# Tuning a nanobody against Glutaredoxin-8

The target is Glutaredoxin-8 from Saccharomycodaceae: MSSKLDIARDLVSKNKFFQLTAAWCPDCVYTYRIYDKFGIKSKFAFFDVADLDRRSREYQEYRDAFTKVAGGVTNLPTVFVNGKFWATEAEFLKWEKNGTLEQEFKKVGLL

The starting nanobody, numbered sequentially along its chain: DVQLQASGGGSVQAGGSLRLSCVASQNVSSFNTIGWYRQVPGSQRERVALIIFGVPHYAGSVEGRFTISRDNAKNSIYLQMNNLKPEDSAVYYCRAKKADEYWGQGTQVTVSS

A model of the two together, with the target as the first chain:
Amino acid sequence: MSSKLDIARDLVSKNKFFQLTAAWCPDCVYTYRIYDKFGIKSKFAFFDVADLDRRSREYQEYRDAFTKVAGGVTNLPTVFVNGKFWATEAEFLKWEKNGTLEQEFKKVGLL
Amino acid sequence: DVQLQASGGGSVQAGGSLRLSCVASQNVSSFNTIGWYRQVPGSQRERVALIIFGVPHYAGSVEGRFTISRDNAKNSIYLQMNNLKPEDSAVYYCRAKKADEYWGQGTQVTVSS
């Protein structure tokens, strides 16, 4: 049986655009609105931890695993591009405020 | 569009077994999360069993009694339900999810004491 860390590493490496996300997380919902605006939501593989019992050992193991793959980032959303941590909601907020969302998405091939 | 057709529900005595099937109009391997939820009238729909990126996950109340599986060749997901209890009575819905989610129409499971 693969550890949750092995699973997390595999998912992040296999999916060019990968987001650890939760449907109950307002910051994640913000990113969905942005993705819908640019028509790029379908390019992401979403691991939605809302599908897990938030009080379960499994939930915590996945959260810990993805935090390790992200180099210590605990924020939701945690967004990975090309197998590497790329952004949280904070980056998207900054890019929206300064008008550079399209530029940043083009840099990584989302646009 | 994606369509999901659930079947296999019915009435059974406590301690009995049922097997639910859900057939998808598209290749089930194209979805990141697939599985089963259930709902009792007046309550929220609750998670029963999911395969998330190929790894099965179960609600605590059904672990050890229910087994989720999929057959990509038949575009199907299954829920084997053993040692059924009256509290398992509900409408069972299959769900498939990638960027968007899709739901089956549901199949009724009724367990008599």

Every structure here, and every gain, loss or tie in binding, is computed rather than measured.

## Around target D51 and F47

Q: Do L50A and R95Y together hurt the nanobody's binding?

A: Yes, they hurt predicted binding, so the starting design remains the incumbent, our best so far. Binder L50 rests against target D51, and binder R95 forms a salt bridge with it. Alanine loses touch, while tyrosine hydrogen-bonds to D51 without offering a positive charge. New contacts, binder T33 with target D51 and binder D100 with target K41, apparently cannot compensate.

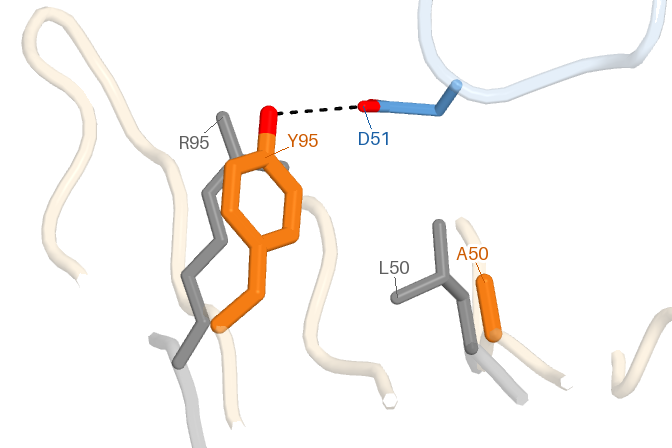
R95Y and L50A beside target D51, with old side chains in gray, new ones in orange and target residues in blue. These views use one predicted model apiece and draw its polar contacts as dashes; the text counts only contacts that most of the models share.

Q: Is I52V harmful or helpful?

A: Very harmful, the prediction says. Binder I52, in the CDR2 loop, lies against target F47 and L52. Valine is just one carbon smaller, yet the mutant cannot be placed reliably on the target. This hydrophobic patch may need a longer reach.

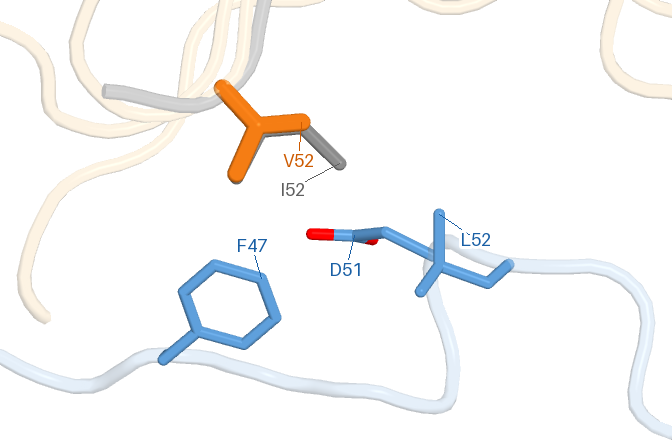
I52V with target F47, D51 and L52.

## CDR2, from target E58 to the strand at F46

Q: Could I52M with H57S cost the binder some of its grip?

A: No, the modelled grip tightens, and this mutant becomes the incumbent. Binder M52 keeps the contacts with target F47 and L52 and also reaches D51, plausibly because methionine is long and flexible. Binder S57 trades histidine's contacts with target L52, E58 and Y62 for a hydrogen bond to E58. Either swap could be responsible.

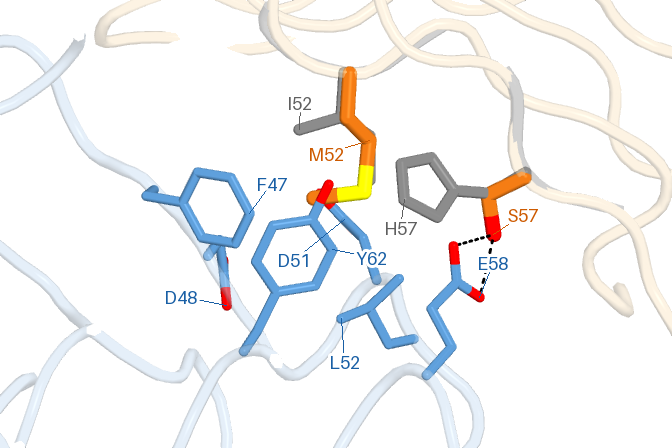
I52M and H57S among target F47, D48, D51, L52, E58 and Y62.

Q: Following P56T and S57D, how does the binder compare with the incumbent?

A: It is predicted to bind far worse. Binder P56 only grazes target E58, and threonine makes no lasting contact. At binder position 57, the hydrogen bond to E58 gives way to a negative charge beside that glutamate. Repulsion is a likely culprit, though the swaps are not tested separately.

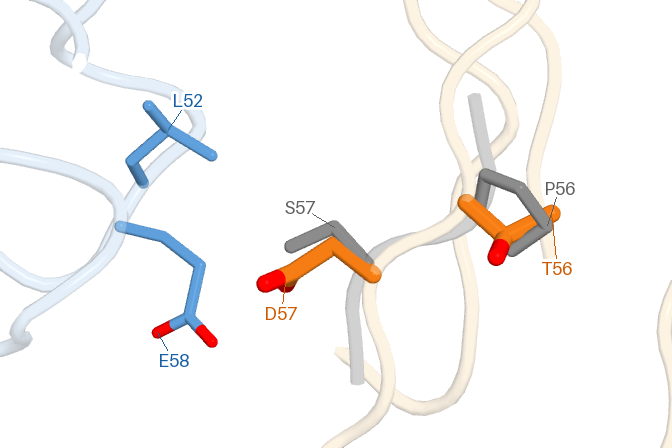
S57D and P56T near target L52 and E58.

Q: Does F53R hurt binding?

A: No, it helps predicted binding and is carried forward. Arginine still lies along target A45, F46 and F47, but gives up phenylalanine's contacts with L11 and F18. Meanwhile, binder N32 gains packing and a backbone hydrogen bond at target F46, and binder T33 hydrogen-bonds to target D51, although binder R47 loses its bond to the D51 backbone. The benefit may come from this resettling of the CDR1 loop.

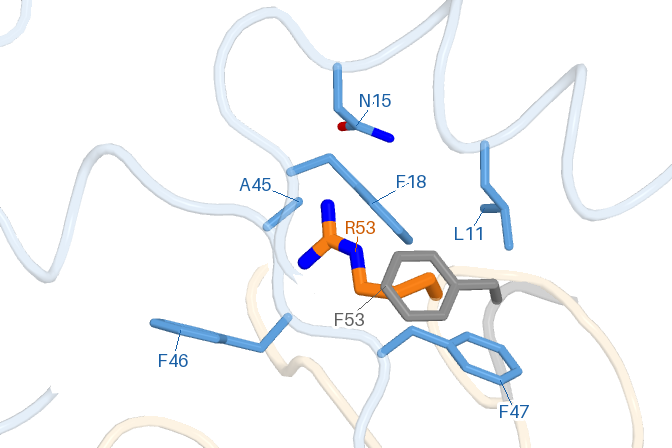
F53R with target L11, N15, F18, A45, F46 and F47.

## CDR1 and CDR2 along the target strand

Q: Is pairing N32F with M52L harmful or helpful?

A: Strongly harmful, by the prediction, with no dependable bound arrangement. Phenylalanine's side chain cannot make binder N32's hydrogen bond to the target F46 backbone, and branched leucine may fit target F47, D51 and L52 less well than methionine. Both explanations are tentative.

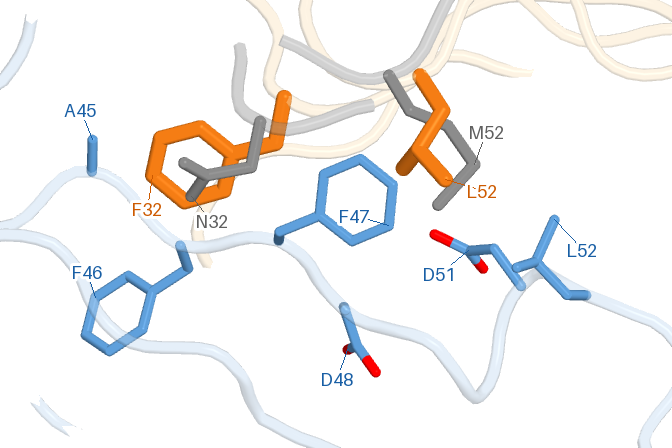
M52L and N32F with target A45, F46, F47, D48, D51 and L52.

Q: Could N32K with V55Y loosen the binder's hold?

A: Yes, the predicted hold loosens sharply. Binder K32 leaves target F46 and merely brushes D48, while binder K97 stops packing against D48. Binder Y55 keeps valine's contacts with target I7 and L11 and adds a hydrogen bond to D10. Binder R53 now hydrogen-bonds to the F46 backbone instead of packing there, but that seems a poor substitute for the asparagine.

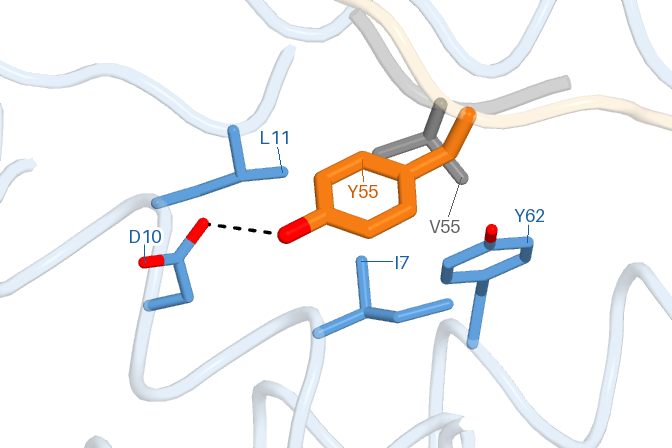
V55Y beside target I7, D10, L11 and Y62.

Q: After N32L and S57N, how does the mutant measure up to the incumbent?

A: Its computed binding is far worse, and its position on the target is uncertain. Leucine is roughly asparagine's size but lacks the amide that bonds to the target F46 backbone. Lengthening binder S57 might also disturb its hydrogen bond to target E58.

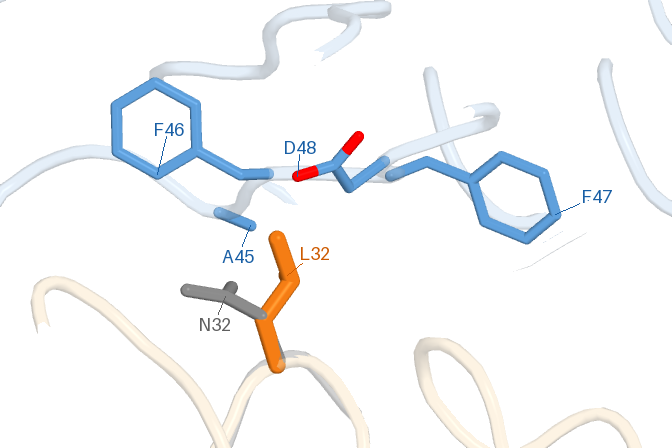
N32L, laid onto the earlier design's pose, with target A45, F46, F47 and D48.

Q: Does M52V hurt binding?

A: Yes, predicted binding suffers badly. Valine touches target F47 but no longer reaches D51 or L52. Binder R47 also loses a salt bridge to target E58, and binder V55 loses target L11. Valine has now fallen well short of both isoleucine and methionine, which supports the idea that reach matters here.

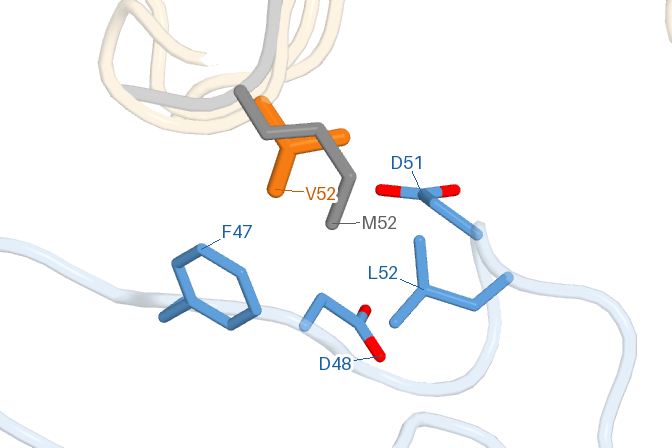
M52V with target F47, D48, D51 and L52.

## The charged residues: target K41 and D51

Q: Is L50V plus A99Y harmful or helpful?

A: Helpful, according to the prediction, and both swaps join the incumbent. In the CDR3 loop, binder A99 hardly reaches target K41, whereas tyrosine packs against it, perhaps laying its ring along the lysine's carbon chain. Binder V50 draws back from target D51. Binder R47 trades its salt bridge with target E58 for a hydrogen bond to the D51 backbone, and binder V55 loses target L11. Neither swap can claim the gain alone.

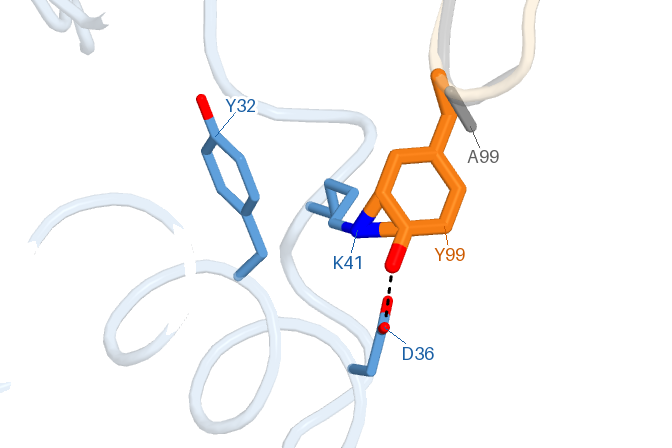
A99Y near target Y32, D36 and K41.

Q: Could T33Y cost the binder some grip?

A: Yes, the modelled grip weakens greatly, and no trustworthy pose emerges. Binder T33 both nestles against target D51 and hydrogen-bonds to it. Tyrosine also has a hydroxyl, but carries it beyond a bulky ring that probably does not fit.

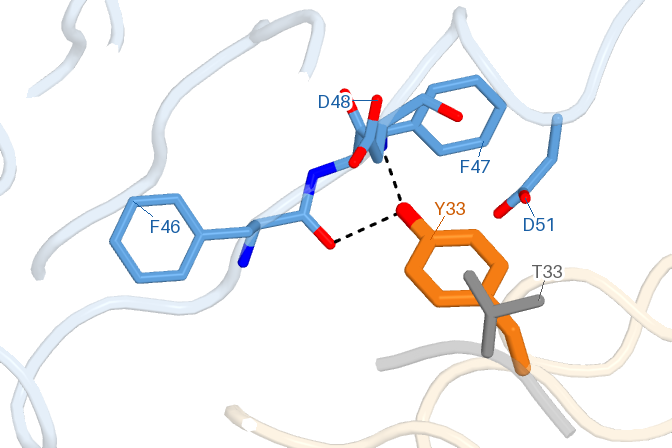
T33Y with target F46, F47, D48 and D51.

Q: With N32S and T33M, how does binding compare with the incumbent's?

A: It is expected to be much weaker. Binder S32 scarcely touches target F46 and loses the backbone hydrogen bond. Binder M33 still contacts target D51 but no longer hydrogen-bonds to it. Binder R95 loses its salt bridge there too, although binder K97 gains some packing. Contact alone seems not to satisfy this aspartate.

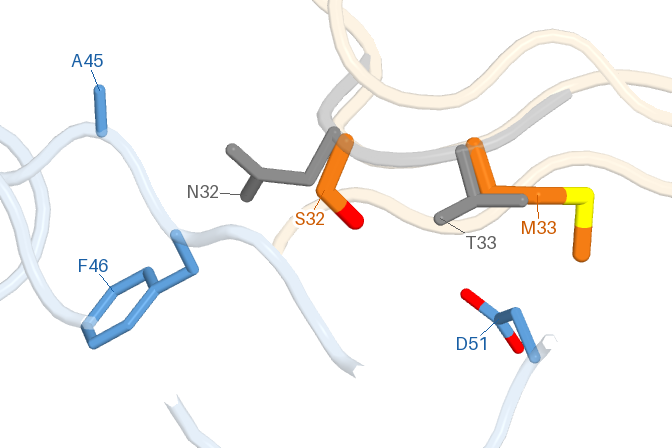
N32S and T33M beside target A45, F46 and D51.

Q: Do T33P and R95Y hurt binding?

A: Yes, severely in the prediction, which finds no convincing way to seat the mutant. Proline removes the threonine hydroxyl and tyrosine removes the arginine charge, both of which engage target D51 in the incumbent. Proline might also distort CDR1.

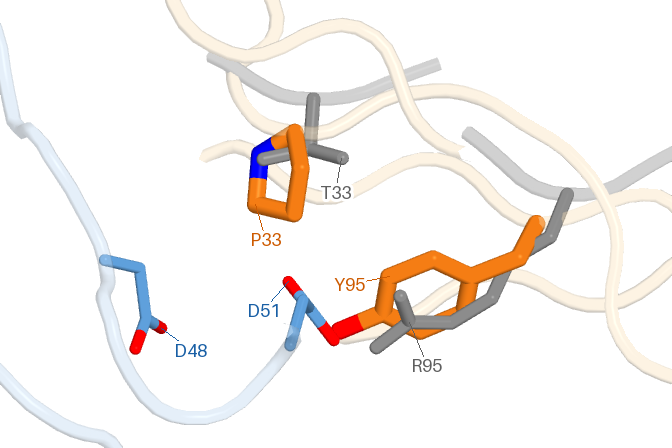
T33P and R95Y with target D48 and D51.

## CDR2 and the target's helices

Q: Is R53F together with V55L harmful or helpful?

A: Very harmful, going by the prediction. Binder F53 regains target L11, and binder L55 touches target I7 just as valine does. Binder M52 adds target D48, but binder N32 stops packing against target F46. This fits the earlier preference for arginine, though the leucine may contribute.

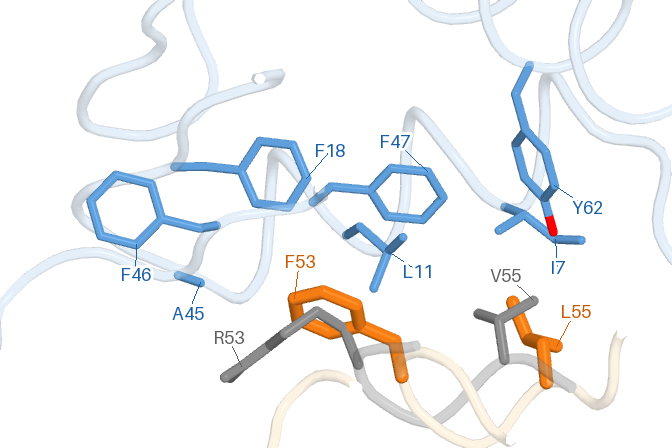
R53F and V55L among target I7, L11, F18, A45, F46, F47 and Y62.

Q: Could V55A with R95N weaken the grip?

A: Yes, the computed grip loosens. Binder A55 still reaches target I7, and binder R53 picks up target L11. However, binder N95 has no stable contact to replace the salt bridge with target D51, and binder K97 loses its bridge to target D48. The lost charge pairing is the likelier cause.

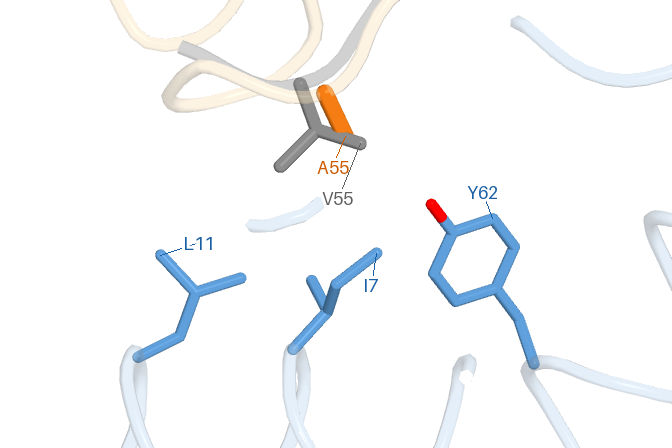
V55A near target I7, L11 and Y62.

Q: Following M52I and S57F, where does the mutant stand against the incumbent?

A: It is predicted to bind worse. Isoleucine touches the same target residues as methionine. Binder F57 exchanges serine's hydrogen bond for packing against target F47, L52, E58 and Y62. Elsewhere, binder R53 gains a hydrogen bond to target N15 and binder V55 loses target I7. These mixed changes do not clearly explain the decline.

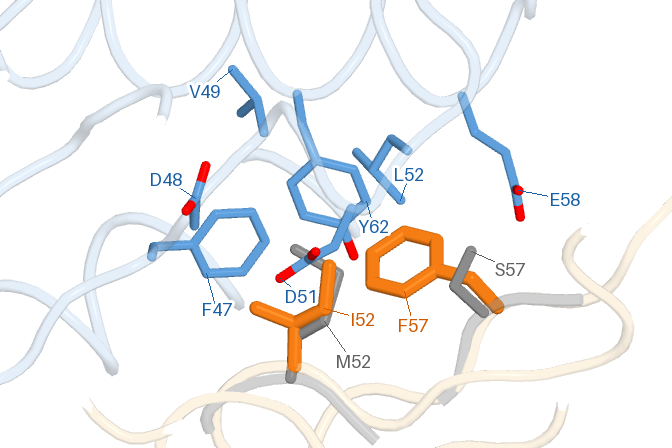
M52I and S57F with target F47, D48, V49, D51, L52, E58 and Y62.

## Beside target F46 and K41

Q: Does N32Y hurt binding?

A: Yes, predicted binding drops steeply. The tyrosine still leans on target F46, but the hydrogen bond to its backbone disappears. Because this swap comes alone, it is the clearest hint that the asparagine's bond matters.

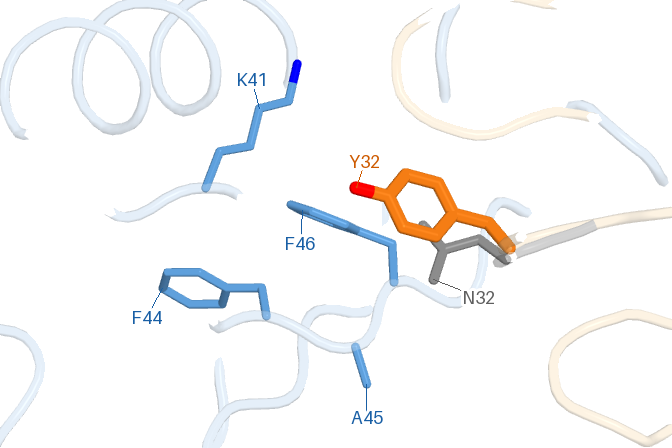
N32Y with target K41, F44, A45 and F46.

Q: Is Y99F harmful or helpful?

A: Neither, apparently: predicted binding is about the same, and the incumbent keeps its tyrosine. Phenylalanine preserves the contact with target K41 and also touches S42. The hydroxyl therefore looks dispensable.

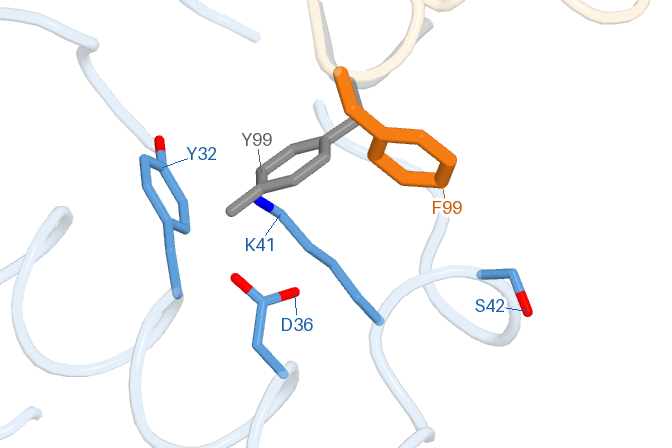
Y99F near target Y32, D36, K41 and S42.

## The whole interface

The best design carries L50V, I52M, F53R, H57S and A99Y. It is predicted to bind far better than the starting nanobody, with a confidently modelled interface.

Its sequence: DVQLQASGGGSVQAGGSLRLSCVASQNVSSFNTIGWYRQVPGSQRERVAVIMRGVPSYAGSVEGRFTISRDNAKNSIYLQMNNLKPEDSAVYYCRAKKYDEYWGQGTQVTVSS

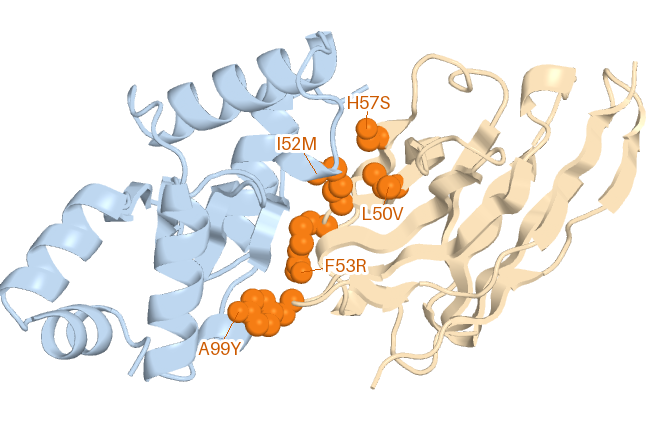
The final complex, with the target in pale blue, the binder in pale orange and side chains that differ from the start as orange spheres.

The predictions favor a binder that meets target D48 and D51 with positive charge and compact hydrogen-bonding groups. Binder R95 pairs with D51, K97 pairs with both aspartates, T33 bonds to D51 and framework R47 bonds to its backbone. At binder position 32, they favor asparagine for the target F46 backbone. Every mutant that replaces binder N32, T33 or R95 fares worse, although most carry a second swap.

In CDR2, the preferred residues are methionine at 52, reaching across target F47, D51 and L52, and arginine at 53, lying along the target strand. Binder S57 offers a neutral hydrogen-bond partner to target E58, while binder V55 covers target I7. In CDR3, either tyrosine or phenylalanine at 99 suits target K41.

The predictions argue against valine at binder position 52, a bulky ring at 32 or 33 and, less directly, a negative charge beside target E58. Extra packing is no reason to give up a well-placed hydrogen bond or salt bridge on this surface.